Substitutions in an antibody Fv directed at a cyanobacterial TerB family protein

The target is a TerB family tellurite resistance protein from Cyanobacteriota, or possibly one domain of it. The site is largely helical and combines exposed hydrophobic side chains with acidic patches. The binder is an antibody Fv of 240 residues. All structures and changes in binding given here are predictions, not measurements.

Target sequence: MTTQVLSSPPALDEMFAHVWTAGHLTRDERKTLMSVVLSSTLSAEEKEVLDRIFHAVRRGWLKILD

Starting Fv: VH: QVQLQESGPGLVKPSETLSLTCTVSGGFNPSVPQLWGWIRQPPGKGLEWIGSIGRAGLTTYNPSLKSRVTISVDTSKNQFSLKMNSMTAADTAVYYCARSLYRRTYSGSSKYYLYIDYWGQGTLVTVSS VL: QSALTQPPSVSGAPGQRVAISCTGSSANINPRRGVHWYQQLPRTAPKLLIYGSSKRPSGVPDRFSGSQSGTSASLVITGLQPEDEADYFCQSRGKTGLHFVFGTGTKVTVL

The predicted pose of the binder on its target:
Amino acid sequence: MTTQVLSSPPALDEMFAHVWTAGHLTRDERKTLMSVVLSSTLSAEEKEVLDRIFHAVRRGWLKILD
Amino acid sequence: QVQLQESGPGLVKPSETLSLTCTVSGGFNPSVPQLWGWIRQPPGKGLEWIGSIGRAGLTTYNPSLKSRVTISVDTSKNQFSLKMNSMTAADTAVYYCARSLYRRTYSGSSKYYLYIDYWGQGTLVTVSS
Amino acid sequence: QSALTQPPSVSGAPGQRVAISCTGSSANINPRRGVHWYQQLPRTAPKLLIYGSSKRPSGVPDRFSGSQSGTSASLVITGLQPEDEADYFCQSRGKTGLHFVFGTGTKVTVL
């Protein structure tokens, strides 16, 4: 997650695992989520992961970091 | 030196709710994110993960048990708990609480380890009519 | 979720070498994900033995070693001791998320 320019994002499942265990959402992780939402056809598993993260954001359960 | 201790009733009637508490003592400050979890083992059988909870209260459950399971945390008491509804004889098992670590490393290729570094002693829960 | 496959039992004489296999899918066992091993002595809780496929926590003797190749992992015990008689479980992750998947377990008998 140190590279910003046209790099592949981390696998969504590993980003979810980190966010869910750490309880916070970094700027790079937010960029990755936006990229995934905007650009791809998602599996049912990926949609579930995104839904869970966005729900947690809407509920304020995740600490938002820079 | 983390210590985990389960507490709760050893006998539960069919259809009732199991309620267990795990008390955590010792050092809590790993350099990586941690999860608090419940695992069970029916007598003479293997291990089954029930679910886990992170410090912020975010949960993940075994899909086969999710409809009956709630895990919660009370950080003020250094405790986390398991509630499992609608107990049956098939739920008779030793129940363990556990601390798990999520470790990411980027040395060479990226690695993503999720493992249990501390287990409680276990408590036998018998479901008997 | 399917369990990781282990042989039900292995045995060896004191001083000998035994190996325990652990096989899963490419979602469970692959270059990004390790396999972890737990030793369960009779009537006790499991204890972490190996993490990250090959790393020993402090206090675990170096006669225990682990490796991973393809969709399989192996735990090797050299210099087998009577106190090594126990059940051994491998563990990895489910296909997605924070799911724990355990192996079916292997009883090691020392004779």

Binder residues carry H: for the heavy chain or L: for the light chain, and target residues have no prefix. Numbering runs sequentially along each chain rather than by an antibody scheme. Each mutant is made from the baseline, the best design so far, and compared with it.

At the start, H:L58 lies against W20, W61 and L62, while H:P33, H:L35 and H:Y102 gather around T21. L:R32, L:R33 and L:R93 form salt bridges with E14, and L:K95 forms one with E45.

(1) The mutant carries H:T59I and L:L98I; its predicted affinity roughly matches the baseline's. H:I59 keeps the backbone hydrogen bond to R52 but loses that to W20, and residue L:98 moves from A17 and W20 to F16 and V49. The pose shifts, bringing H:L35 and H:S52 against W20, so gains may offset losses. Neither substitution is kept.

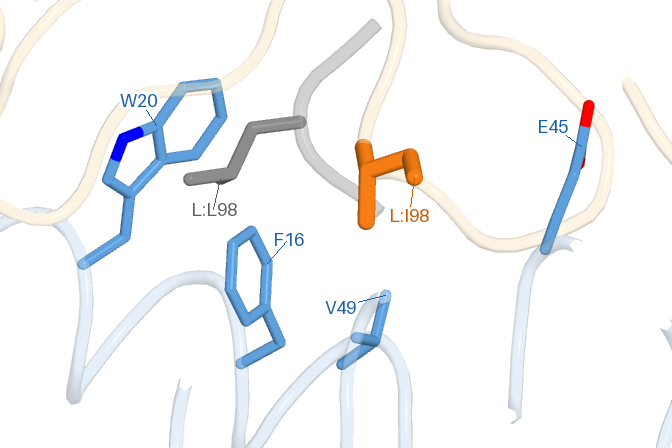
L:L98I near F16, W20, E45 and V49, with the old binder laid onto the new pose, the old side chain gray, the new one orange and target residues blue. In every panel, a dashed line is a polar contact in that particular model; a bond that most other predictions lack is treated as absent in the text.

(2) H:Y112F with L:K95R is predicted to be neutral for binding. The ring at H:112, in CDR-H3, rests on E14 with or without its hydroxyl. In CDR-L3, L:R95 still touches E45 but lacks the lysine's salt bridge, suggesting that this ion pair contributes little here. The baseline stands.

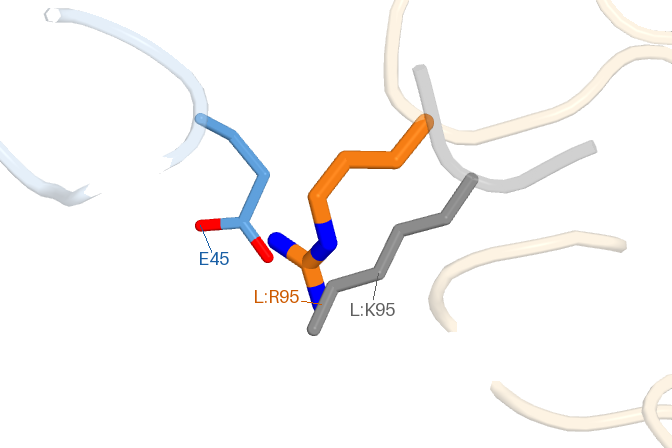
L:K95R beside target residue E45.

(3) The H:Y112F, L:G97S mutant is modelled to bind about as tightly as the baseline. H:F112 again meets E14, and the serine, like the glycine, only grazes D13. The salt bridge from L:R32 to E14 disappears without evident cost. The pair is not adopted.

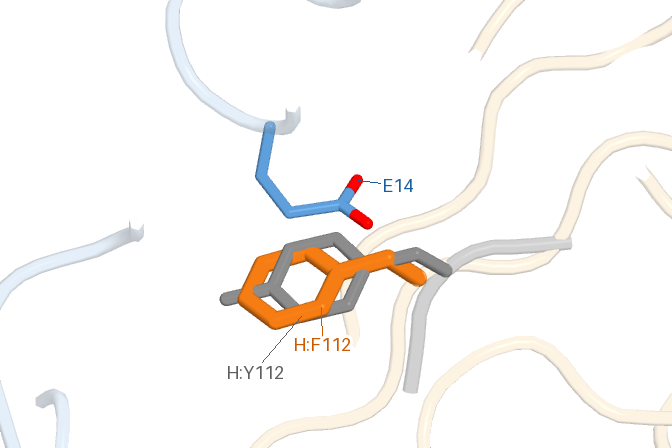
H:Y112F beside target residue E14.

(4) With H:L58R and H:Y102F installed, the Fv is expected to be a far inferior binder. No reliable pose emerges, so only the old contacts offer clues. Arginine brings charge to the hydrophobic patch of W20, W61 and L62, and phenylalanine lacks the hydroxyl with which H:Y102 hydrogen-bonds to E14. Either could be responsible, and both are discarded.

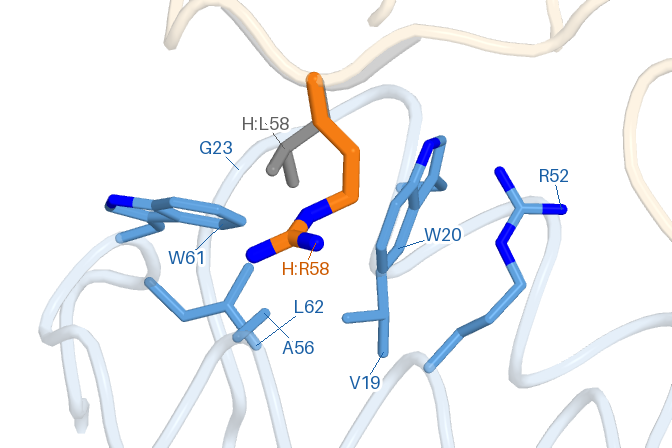
H:L58R laid onto the earlier pose, with target residues including W20, R52, W61 and L62.

(5) Bearing H:L58F and L:G97L, the binder is predicted to underperform the baseline. Its placement on the target is uncertain. A rigid ring may fit W20, W61 and L62 less well than leucine, or CDR-L3 may need the flexibility of its glycine near D13. The baseline is unchanged.

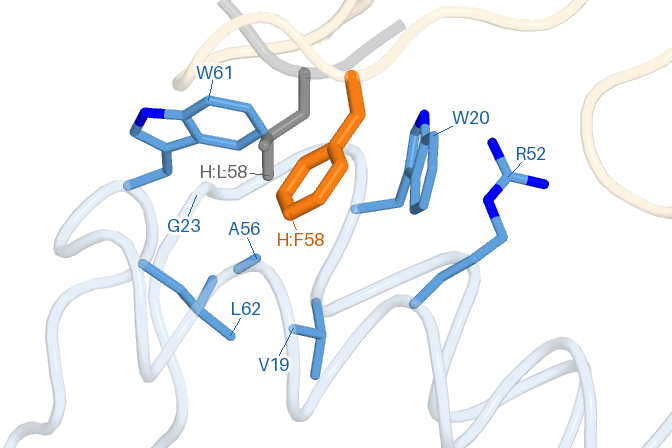
H:L58F with target residues including V19, W20, W61 and L62.

(6) The mutant carries H:L58K and H:Y112I; computed affinity falls far below the baseline's. The complex cannot be modelled with confidence. Lysine would put charge on the same hydrophobic patch, while isoleucine removes the ring that lay on E14. The pair is dropped. The losses accompanying arginine, phenylalanine and lysine suggest that H:58 prefers leucine, although none is tested alone.

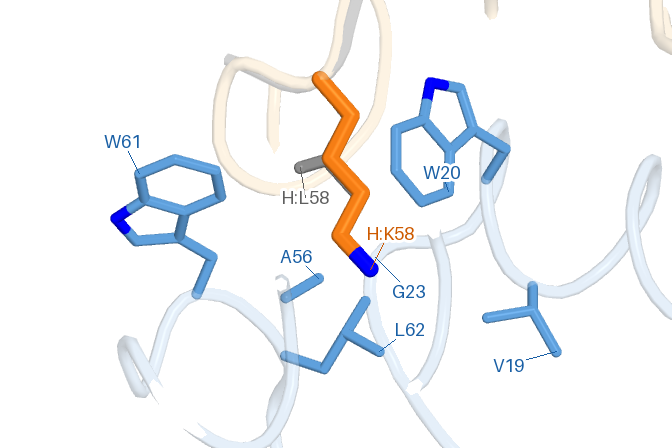
H:L58K laid onto the earlier pose, with target residues including W20, W61 and L62.

(7) H:L35Y with H:G57R is predicted to be highly favorable for binding. H:Y35 reaches W20 as well as T21. In CDR-H2, where glycine had no lasting contact, H:R57 lies against W61 and makes a backbone hydrogen bond to R52; arginine's long, flat-ended side chain generally suits a tryptophan face. H:Q34 and H:R55 also pair their backbones with T21 and W20, respectively, while H:L58 leaves W61. This mutant becomes the baseline.

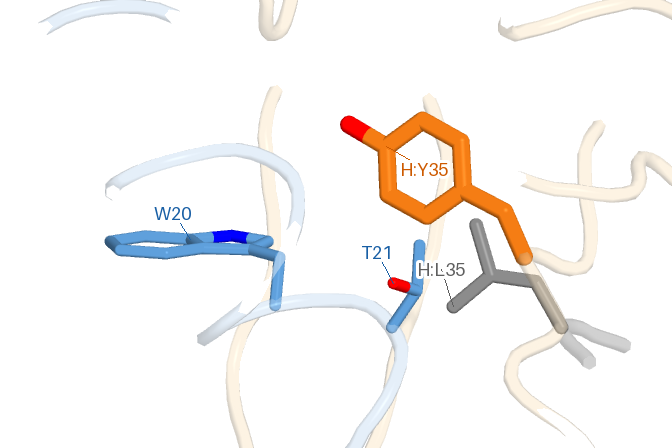
H:L35Y beside target residues W20 and T21.

(8) The H:G108F, H:Y112F mutant is modelled to bind less tightly than the baseline. H:G108 brushes S7, whereas H:F108 finds no stable partner, and H:F112 stays on E14. The contacts do not explain the loss, though replacing a loop glycine may strain CDR-H3. Neither substitution is retained.

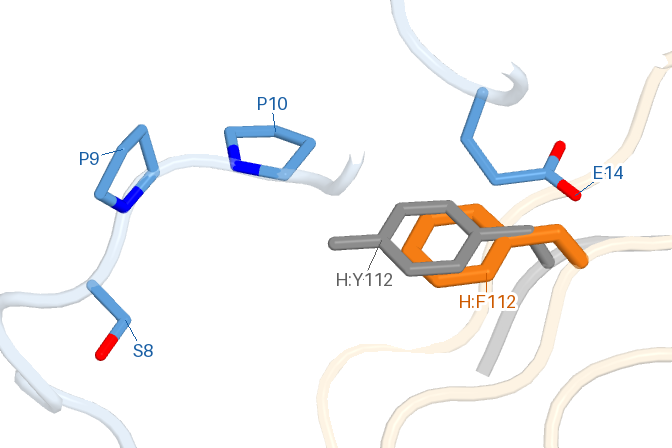
H:Y112F with target residues S8, P9, P10 and E14.

(9) With H:Q34R and L:L98W installed, the Fv is expected to be a much poorer binder. Its pose is unresolved. In the baseline, H:Q34 bonds to T21 backbone to backbone, and L:L98 fits among F16, W20 and V49. Tryptophan may be too bulky for that space, or arginine may disturb CDR-H1. Both are set aside.

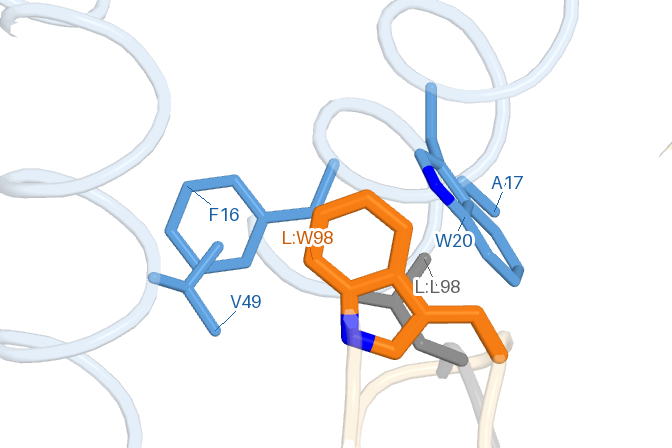
L:L98W with target residues F16, A17, W20 and V49.

(10) Given H:P33R and H:A56Q, the binder underperforms the baseline in the prediction. H:R33 touches T21 as proline did, but H:Q56 trades alanine's contacts with W61 and L62 for G23. The pose shifts, and despite some new contacts, backbone hydrogen bonds from H:Q34 to T21 and from H:R55 and H:T59 to W20 are lost. The larger, polar glutamine may dislodge CDR-H2. The baseline is retained.

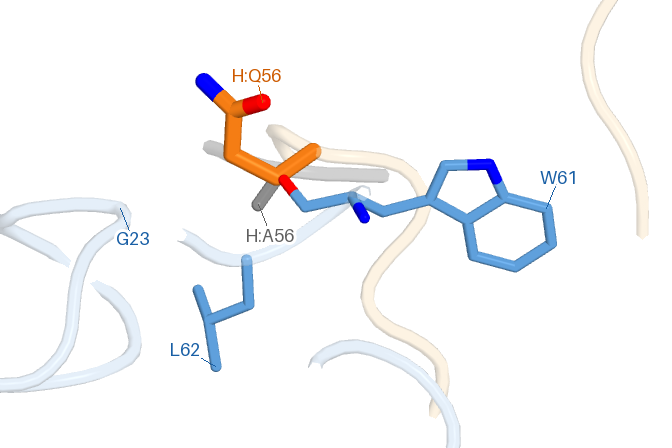
H:A56Q with target residues G23, W61 and L62.

(11) The mutant carries H:G54K and L:T96V; predicted affinity drops sharply from the baseline's. There is no dependable pose to inspect. H:G54 sits at the edge of W20, where lysine may not fit. L:T96 contacts F16, E45 and V49, and valine keeps its shape but removes a hydroxyl near an acidic residue. Neither is carried forward.

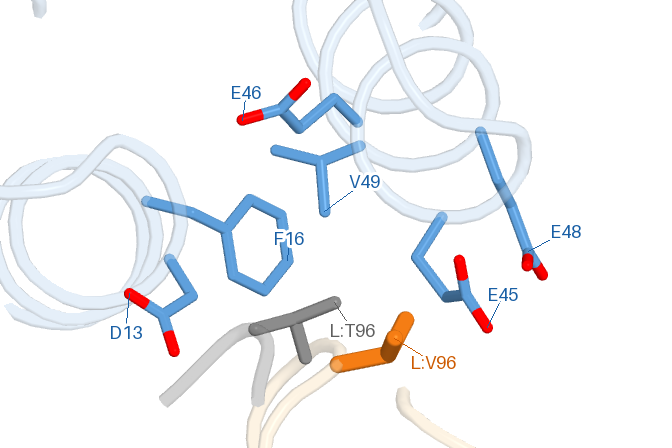
L:T96V with target residues including F16, E45, E46 and V49.

(12) H:Y35L with H:Y112F is computed to be favorable for binding. The restored leucine covers both W20 and T21, and H:F112 extends from E14 to D13 and A17. L:K95 gains E46, although hydrogen bonds from H:Q34 and H:T60 are lost. Earlier mutants with H:F112 show neither this wider contact nor a gain, so any benefit appears to depend on context. That H:Y35 is dispensable points to H:G57R as the likelier contributor in mutant 7. This becomes the baseline.

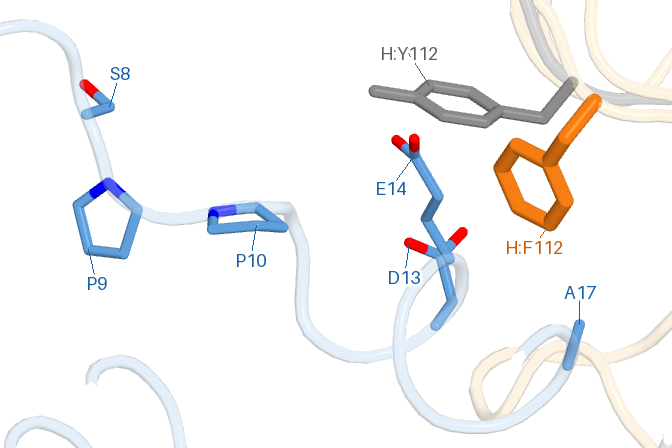
H:Y112F with target residues including D13, E14 and A17.

(13) The H:V32I, L:T96H mutant is modelled to bind far less tightly than the baseline. Residue H:32 only skims T21 in either form. Threonine at L:96 contacts E45, E46 and V49, but histidine keeps only E45; nearby, L:K95 loses E46 and L:L98 exchanges V49 for A17. The larger ring plausibly pushes CDR-L3 off this helix, outweighing new heavy-chain hydrogen bonds. The pair is dropped.

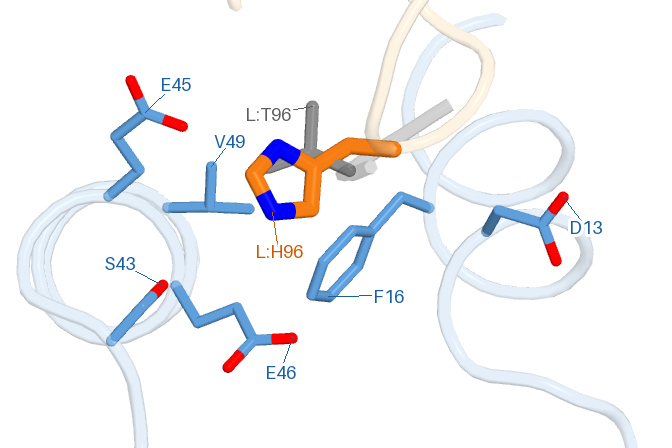
L:T96H with target residues including F16, E45, E46 and V49.

(14) With H:Y102Q and L:K95N installed, the Fv is expected to be an inferior binder. H:Q102 touches and hydrogen-bonds to T21 but gives up the ring's contacts with A17 and H18. The shorter, neutral L:N95 leaves E46 and scarcely reaches D13 and E45. Reduced packing at either position could explain the result, and the baseline stands.

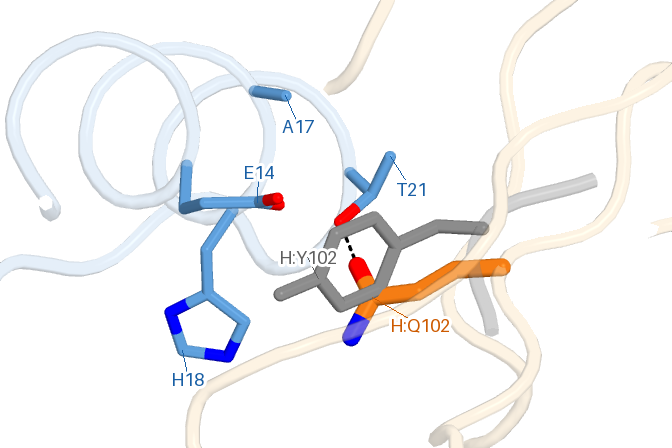
H:Y102Q with target residues E14, A17, H18 and T21.

(15) Bearing H:P33R and L:R93L, the binder is predicted to outperform the baseline. Proline has only marginal contact with T21 by now, whereas H:R33 hydrogen-bonds to H18 and lies along T21 and A22. H:R55 also gains a hydrogen bond to the T21 backbone. Residue L:93 goes from grazing A17 to no persistent contact, and L:R32 loses a salt bridge with D13. H:R33 lacks the H18 bond in mutant 10, so its value probably depends on its surroundings. Both substitutions enter the baseline.

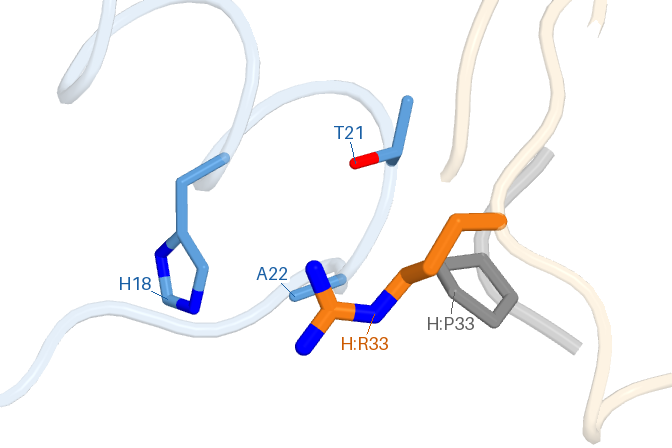
H:P33R with target residues H18, T21 and A22.

(16) The mutant carries H:R33P and H:L101I; computed affinity decreases relative to the baseline. Proline keeps T21 but loses A22 and the hydrogen bond to H18, and contacts regained elsewhere apparently do not compensate. Residue H:101 has no sustained target contact in either form, which supports a role for H:R33, although an indirect effect on CDR-H3 is possible. The mutant is not adopted.

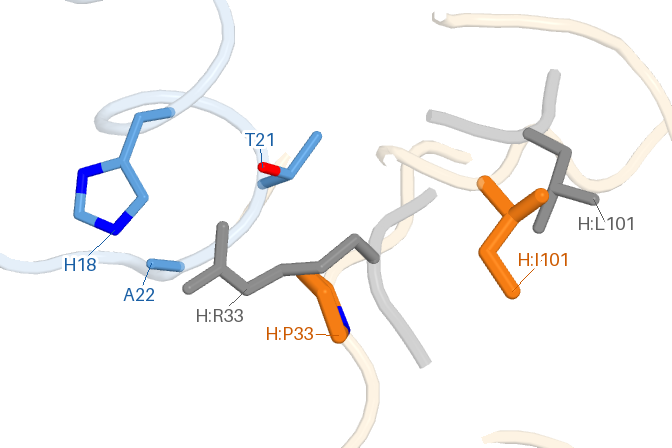
H:R33P and H:L101I, with target residues H18, T21 and A22.

The best design is mutant 15, which differs from the start by H:P33R, H:G57R, H:Y112F and L:R93L. It is predicted to bind far better than the starting Fv, and its interface is modelled with confidence.

Final Fv: VH: QVQLQESGPGLVKPSETLSLTCTVSGGFNPSVRQLWGWIRQPPGKGLEWIGSIGRARLTTYNPSLKSRVTISVDTSKNQFSLKMNSMTAADTAVYYCARSLYRRTYSGSSKFYLYIDYWGQGTLVTVSS VL: QSALTQPPSVSGAPGQRVAISCTGSSANINPRRGVHWYQQLPRTAPKLLIYGSSKRPSGVPDRFSGSQSGTSASLVITGLQPEDEADYFCQSLGKTGLHFVFGTGTKVTVL

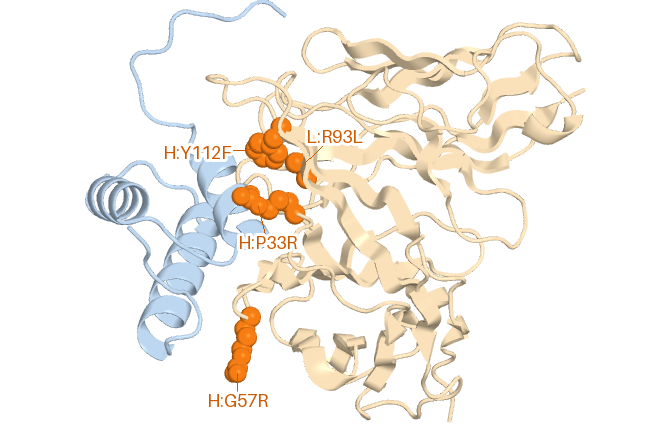
The final complex, with the target pale blue, the binder pale orange and side chains that differ from the start as orange spheres.

The predictions favor a binder that sets CDR-H2 against W20, W61 and L62. This involves backbone hydrogen bonds to W20 and R52, a small side chain at H:56, arginine at H:57 and leucine at H:58. Along the helix bearing T21, they favor an arginine at H:33 that can reach H18, a hydrophobic residue at H:35, where leucine suffices, and aromatic rings at H:102 and H:112. Around F16, E45 and V49, the preferred side chains are moderate in size: threonine at L:96 and an aliphatic residue at L:98. Basic residues complement the acidic patches, with L:R33 at D13, H:R104 at E14 and H:K66 at E48, although some salt bridges are lost without a predicted penalty.

The changes to avoid are charge or a ring at H:58, bulk at H:56, L:96 or L:98, loss of the CDR-H3 rings at H:102 and H:112, and large residues in place of H:G54, H:G108 or L:G97. Because the substitutions come in pairs, each of these preferences remains an inference.